# A nanobody against a soybean PORR domain

This site on a PORR domain-containing protein from Glycine subgen. Soja mixes aromatic and aliphatic side chains with acids and lysines, spread over helices and loops. A binder must therefore cover oily surface right beside charges that are costly to take out of water. All structures and binding outcomes here are predictions from modeled target–binder complexes, not measurements.

Target sequence: MLNTRVDKLHTKVLFMQELGFLYEKALRACARLPAIFGYDVENNLWPKFVYLVKEMERDLEELNRFPQYFGFSLKERIVPRHLHLKERGVRIPLNRMLMWGNEKFYAKWK

Starting nanobody: QVQLQESGGGLVQAGGSLRLSCAASGIIFANAILAWYRQTPGKQRERIAIIGIKGRTLYVDSVKGRFTISRDDAKNTMYLQMNSLIPEDTAVYYCNLFQIVNGKTIDFWGRGTQVTVSS

Co-folded model of the target and the binder:
Amino acid sequence: MLNTRVDKLHTKVLFMQELGFLYEKALRACARLPAIFGYDVENNLWPKFVYLVKEMERDLEELNRFPQYFGFSLKERIVPRHLHLKERGVRIPLNRMLMWGNEKFYAKWK
Amino acid sequence: QVQLQESGGGLVQAGGSLRLSCAASGIIFANAILAWYRQTPGKQRERIAIIGIKGRTLYVDSVKGRFTISRDDAKNTMYLQMNSLIPEDTAVYYCNLFQIVNGKTIDFWGRGTQVTVSS
């Protein structure tokens, strides 16, 4: 019981290192998104990482600057907004893409 | 110079199997994320399978349960086992190697191998 939270932290830090984060950056990313301990690696974090680097073609450094990326829904926010911006030839930082609610985001990027 | 070479494509009857291979030279496989893509004429290239540095996989629904991606880092080779093939699997299949170096992403692509599934 006492080691369960440490095991979850270790698991998520190892996952971040698998993605190419240095240990210190992996720790900081997990600290900035504590909810990450509740996210499944196989069915949540991994698909989000793959979408970021392979579909959105973003560098790992963008994820380092905004680890909260993992906290957003792939289906309901990340994918629809990426496609919306892509249709308009627009590329913005992840925080500007994801932090706003739908009404404000779609009003800005008509 | 990095080179990726696909092999194992060809003509196969529906229900059959093929095993694709991708061999790399000029690069160390062990620190790379590897993927298979396919493309039919007039459509965008589709990522169908991906395998991480530690063997973590992801598949699109249309191939899940029929295709298996694997890696042999000692041989600098990746595989795609394709079972229960259907005519819709007909495409050019591309090997993709993806590395992250100093926070920057670097992609390498093979030249592709044709897979044709006849009825």

Numbering runs sequentially along each chain and follows no antibody scheme. Each trial is compared with the working design, the best so far, which is initially the starting nanobody.

## CDR3 and CDR2 along the target's helices

Problem: Trial 1 makes the substitution G103L in the binder's CDR3. What does adding a side chain do?

Solution: It brings a predicted gain, and L103 enters the working design. Glycine offers only a backbone hydrogen bond to target L60. Leucine keeps that bond, adds another to the backbone of target E61, and rests against target F21, L60, E61 and N64. It probably helps by covering surface that glycine leaves bare.

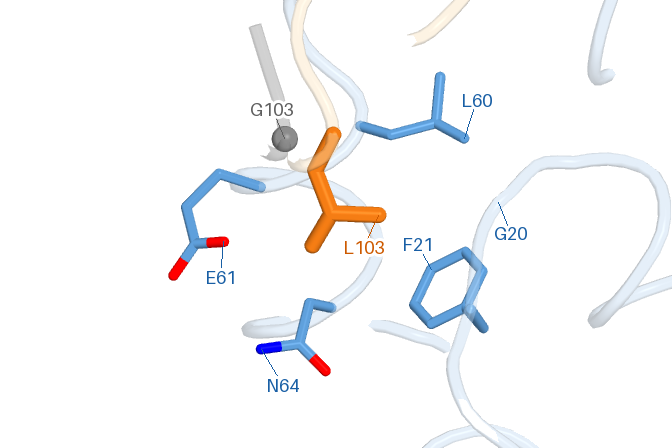
G103L is shown with the old residue in gray, the new in orange, and target G20, F21, L60, E61 and N64 in blue. Throughout, dashed lines are the polar contacts of just the one model drawn; the text counts only contacts that most of the models share.

Problem: Trial 2 introduces L58S in CDR2. How does a small polar residue fare here?

Solution: It ranks far worse and is dropped. Leucine lies against target P47 and V50. Serine trades both contacts for a hydrogen bond to target W46, and binder R47 also loses touch with target V50. One hydrogen bond seems poor compensation for that nonpolar packing.

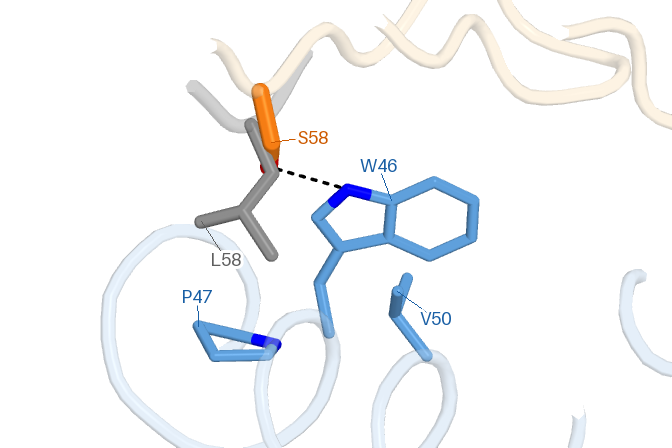
L58S is shown beside target W46, P47 and V50.

Problem: Trial 3 makes K104R in CDR3. Does the choice of positive side chain matter?

Solution: Computed binding hardly moves, so lysine stays. Both residues touch target D59, but only lysine forms a salt bridge with it in these models. That bridge apparently contributes little.

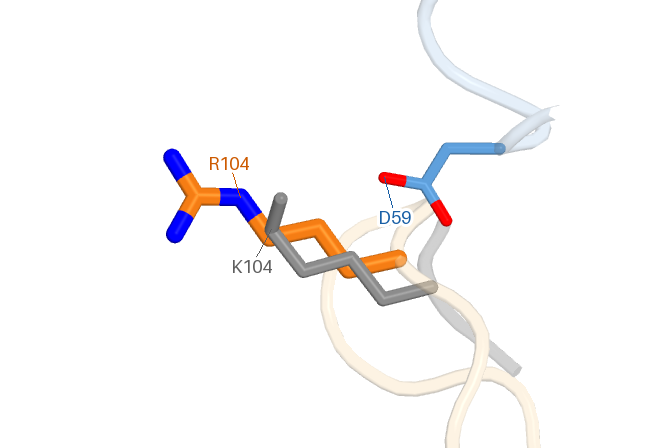
K104R is shown beside target D59.

Problem: Trial 4 places I100S in CDR3. What follows from exchanging a branched hydrocarbon for a small alcohol?

Solution: The calculation favors it, and S100 is carried forward. Isoleucine contacts target F49 and L60, whereas serine only grazes target L19, G20 and L60. Meanwhile binder I33 and I50 gain contact with target W46, and binder F98 with target F49, although binder Y37 leaves target K54. Serine's own contacts do not explain the gain, which may come from its neighbors settling differently.

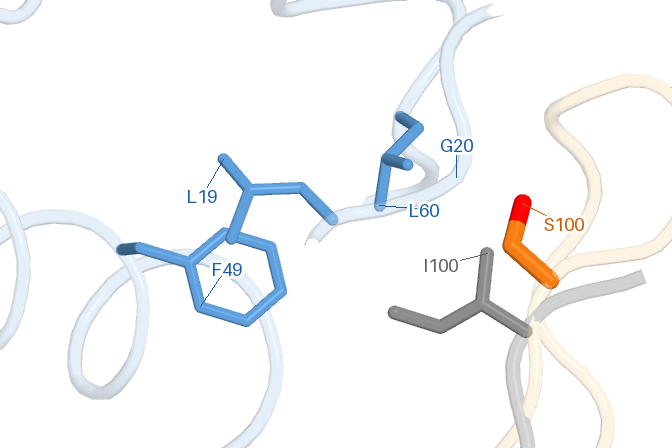
I100S is shown among target L19, G20, F49 and L60.

## The loops and the surface around target W46

Problem: Trial 5 combines I33F in CDR1, I53K in CDR2, and S100I and K104R in CDR3. How does the set compare?

Solution: It ranks better, and all four substitutions join the working design. Binder F33 keeps isoleucine's contacts with target W46 and F49 and also reaches target L19. Binder K53 hydrogen-bonds to the backbone of target E18, a residue that isoleucine only brushes. The restored I100 meets target L60, while R104 touches target D59 without lysine's salt bridge.

Elsewhere, binder Y37 regains target K54, and binder I50, F98 and L103 lose target K54, F49 and K25, respectively. The aromatic ring and the new hydrogen bond are plausible contributors, but no single substitution can take the credit.

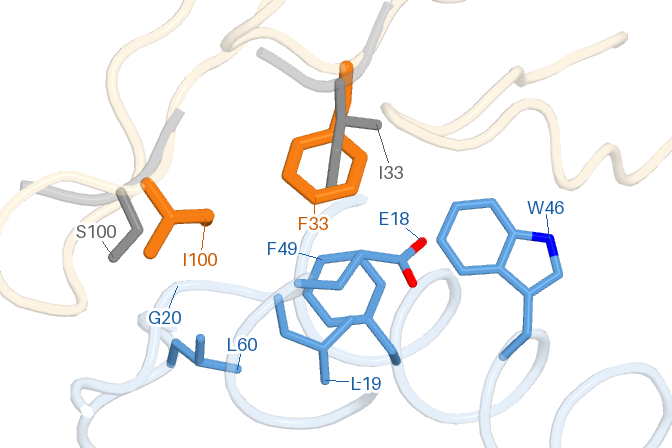
I33F and S100I are shown with target E18, L19, G20, W46, F49 and L60.

Problem: Trial 6 makes I50D in CDR2. How is an acid received at this position?

Solution: Computed binding goes down, and isoleucine is retained. It sits against target W46 and V50, while aspartate scarcely reaches those residues or target K54. Binder F98 regains target F49, but that does not offset the change. The likely cost is lost packing, together with a charge placed beside nonpolar surface.

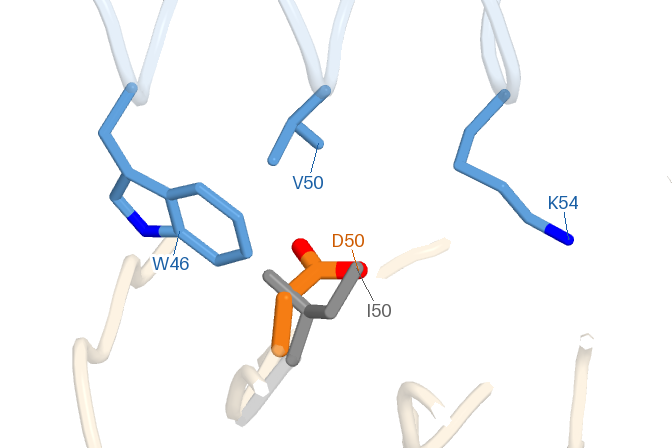
I50D is shown near target W46, V50 and K54.

Problem: Trial 7 tries T57Q in CDR2. What does a longer polar side chain do?

Solution: It is predicted to be tolerated, with no clear gain, so threonine remains. Both residues hydrogen-bond to target W46 through their own backbone, which probably explains why the side chain makes little difference.

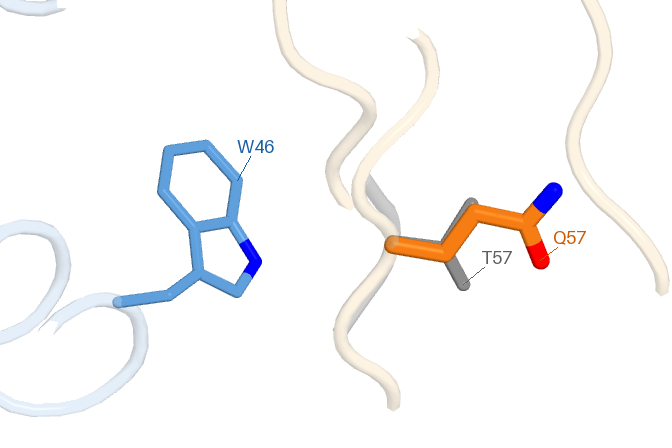
T57Q is shown beside target W46.

Problem: Trial 8 makes L103F in CDR3. How does an aromatic ring compare with leucine?

Solution: The two rank about equally, and leucine stays. Phenylalanine preserves the backbone hydrogen bonds and the contacts with target F21, L60, E61 and N64. It adds target K25, while binder F33 loses target L19. Leucine may already cover the useful part of this patch.

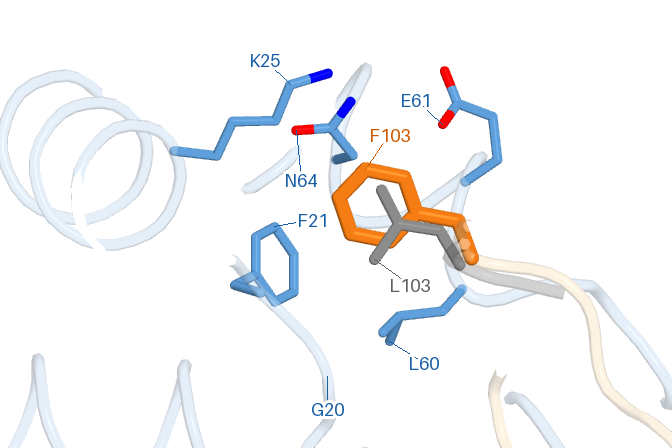
L103F is shown with target F21, K25, L60, E61 and N64.

## CDR2 and its acidic and nonpolar neighbors

Problem: Trial 9 introduces K54V in the binder's CDR2. What does removing this charge do?

Solution: The calculation is essentially indifferent, and the working design is unchanged. Binder K54 touches target E18 without a salt bridge, and valine makes the same contact. Binder R104 also gains a salt bridge to target D59. The charge at binder position 54 appears dispensable.

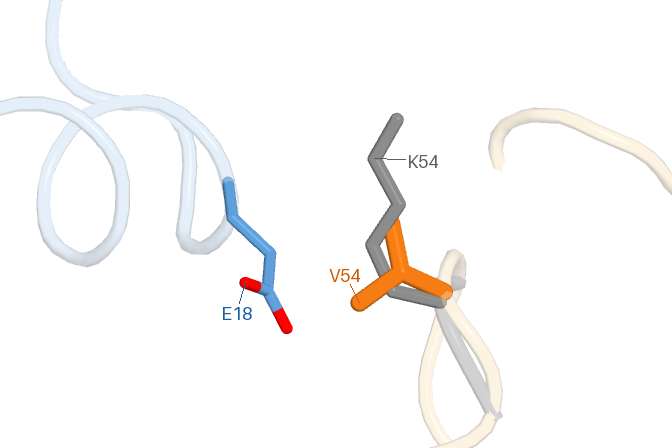
Binder K54V is shown beside target E18.

Problem: Trial 10 introduces R56V in the same loop. What does removing this charge do?

Solution: The result is a predicted loss, so arginine is kept. It stretches across target F15, E18, V41, E42 and W46, forming salt bridges with both glutamates. Valine retains only contact with target E42 and W46. Binder K53 and K54 gain backbone hydrogen bonds to target E18, while binder T105 loses its bond to target D59. Arginine's reach and charge probably both matter.

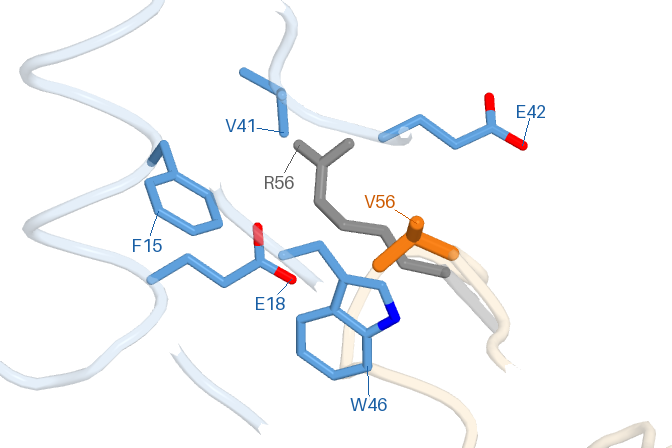
R56V is shown among target F15, E18, V41, E42 and W46.

Problem: Trial 11 makes I50W in CDR2. How does a much larger hydrophobic residue fare?

Solution: It is disfavored by the calculation and set aside. Isoleucine contacts target W46 and V50, whereas tryptophan contacts target V50 and K54. Binder R47 loses target K54, although binder R104 gains a salt bridge to target D59. Taken with I50D, this suggests that the position needs a nonpolar shape that fits against target W46.

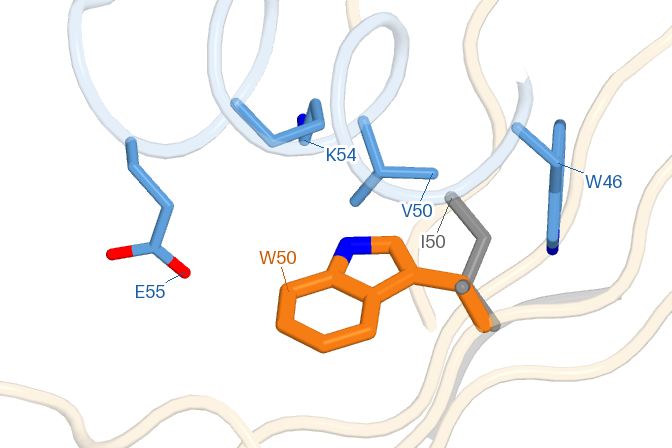
I50W is shown near target W46, V50, K54 and E55.

Problem: Trial 12 joins I50T and R56L in CDR2 with R104E and T105M in CDR3. What is their combined effect?

Solution: The predicted loss is large, and none is kept. The model finds no reliable placement for this binder, so its new contacts are unknown. Removing the salt bridges of binder R56 and putting an acid near target D59 are plausible costs, but they cannot be separated from the other changes.

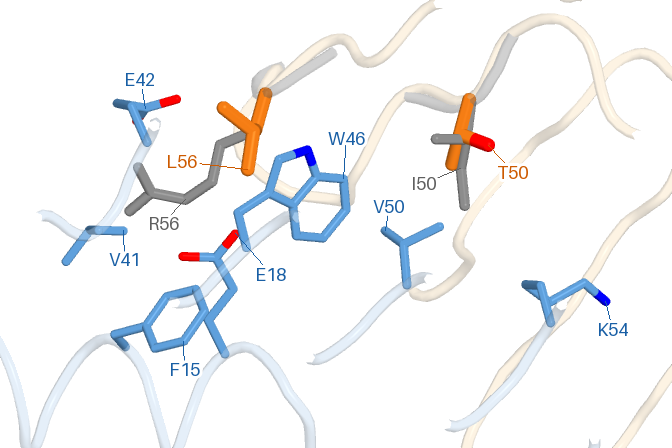
R56L and I50T are overlaid on the working design's pose, near target E18, E42, W46 and V50.

Problem: Trial 13 makes G52E in CDR2. What happens when this glycine acquires a side chain?

Solution: The variant ranks worse, and glycine stays. Glycine only skims target W46. Glutamate presses against that ring but brings its negative charge close to target E18. Binder K54 gains a salt bridge to target E18, and binder L58 reaches target W46. However, binder K53 loses its hydrogen bond, and binder F33 and R56 lose target L19 and F15, respectively. Repulsion and disturbed neighbors probably outweigh the additions.

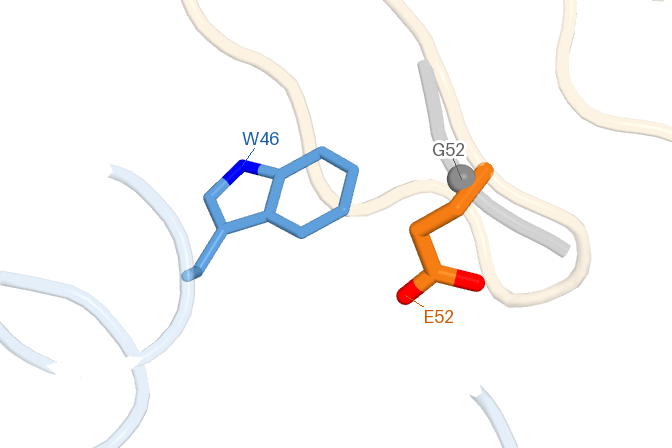
G52E is shown beside target W46.

## The span from target E18 to target K54

Problem: Trial 14 combines G52I and R56W in CDR2 with N96E and I100W in CDR3. How does this bulkier set fare?

Solution: Computed binding goes down sharply, and the set is discarded. Several new contacts look attractive: binder I52 meets target W46, and binder E96 replaces a hydrogen bond to target K54 with a salt bridge. Binder W100 extends beyond target L60 to target L19, W46 and F49 and the backbone of target E18.

Yet binder W56 lacks both of arginine's salt bridges, the binder shifts, and its F33 leaves target L19 and W46. Added bulk may force a poorer overall fit, though no substitution is isolated.

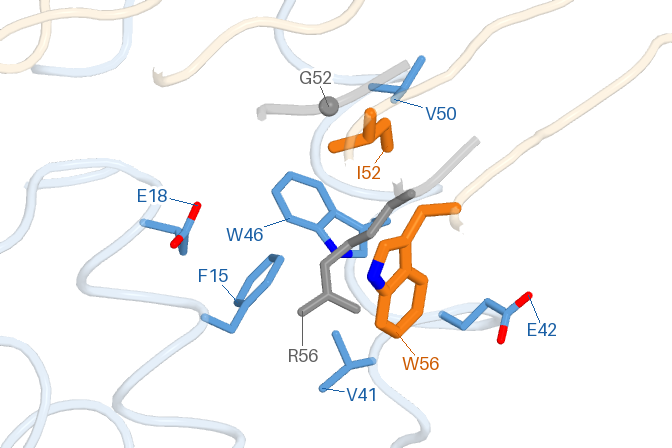
R56W and G52I are shown with target F15, E18, V41, E42, W46 and V50.

Problem: Trial 15 makes K53R and R56E in CDR2, with I100D and D107N in CDR3. What does redistributing charge do?

Solution: It is predicted to be severely damaging, and the working design stands. No dependable complex emerges, so only the old contacts offer clues. Binder E56 would face target E18 and E42, binder D100 would replace a nonpolar contact with target L60, and binder N107 cannot keep aspartate's salt bridge to target K54. Any of these could contribute.

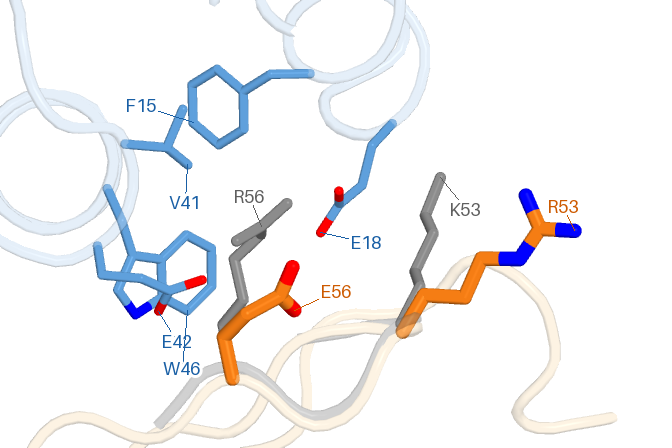
R56E and K53R are overlaid on the working design's pose, near target F15, E18, V41, E42 and W46.

Problem: Trial 16 brings together F33L in CDR1, G52E and R56Y in CDR2, and F98S in CDR3. Where does it rank?

Solution: It ranks far worse and is not adopted. Binder L33 keeps target W46 and F49 but misses target L19. Binder E52 touches target W46, and binder Y56 contacts target V41, E42 and W46 without salt bridges. Binder S98 trades packing against target V53 and K54 for a hydrogen bond to that lysine. G52E is already disfavored alone, and losing arginine echoes trial 10, but each change's share is unknown.

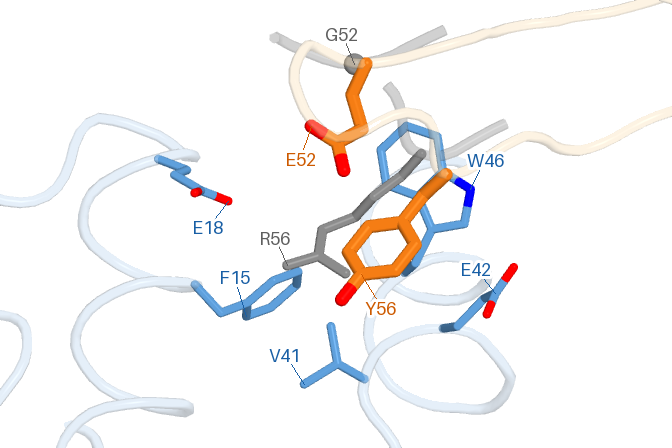
R56Y and G52E are shown with target F15, E18, V41, E42 and W46.

Problem: Trial 17 combines F33V in CDR1, G52F in CDR2, and L103M and D107S in CDR3. How does the calculation respond?

Solution: It strongly disfavors the set, which is dropped. The binder's position is too uncertain for contacts to explain the result. Less packing at binder position 33, crowding at 52, and loss of the salt bridge from binder D107 to target K54 are all possibilities.

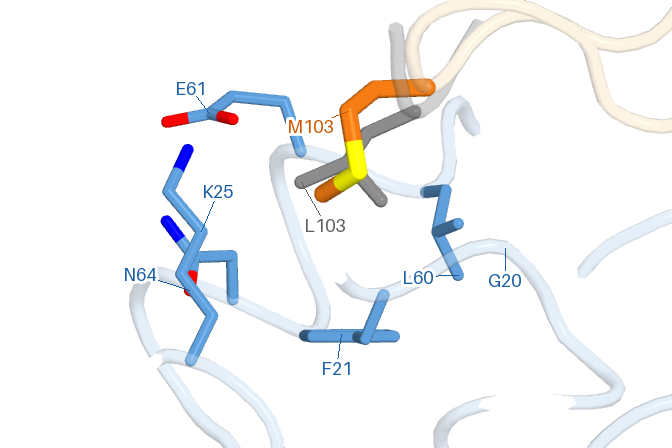
L103M is shown with target F21, K25, L60, E61 and N64.

## The whole interface

The best design is the one from trial 5. It carries I33F, I53K, G103L and K104R, with position 100 back at its original isoleucine. It ranks far better than the starting nanobody, and its interface is modeled with confidence.

Final sequence: QVQLQESGGGLVQAGGSLRLSCAASGIIFANAFLAWYRQTPGKQRERIAIIGKKGRTLYVDSVKGRFTISRDDAKNTMYLQMNSLIPEDTAVYYCNLFQIVNLRTIDFWGRGTQVTVSS

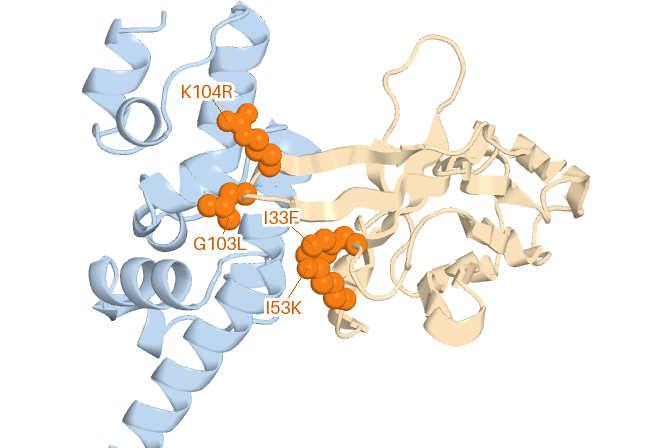
The final complex is shown with the target in pale blue, the binder in pale orange, and side chains that differ from the start as orange spheres.

The predictions favor a nonpolar center, with binder F33, I50 and L58 covering target L19, W46, P47, F49 and V50, and binder F98 against target V53 and K54. Binder position 103 suits leucine or phenylalanine, covering target F21 and L60 while its backbone forms hydrogen bonds. Position 100 is less settled, since serine is favored in isolation but isoleucine appears in the best combination.

Around that center, the predictions favor a long, positive side chain at binder position 56, where arginine bridges target E18 and E42. The best model also pairs binder K53 with the backbone of target E18, and binder N96 and D107 with target K54, though these positions are never tested alone. Binder positions 54, 57 and 104 tolerate the single substitutions tried.

The calculations argue against serine at binder position 58, an acid or a bulky ring at 50, glutamate in place of G52, and giving up R56. They also show that new contacts need not bring a predicted gain when existing packing and salt bridges are lost in exchange.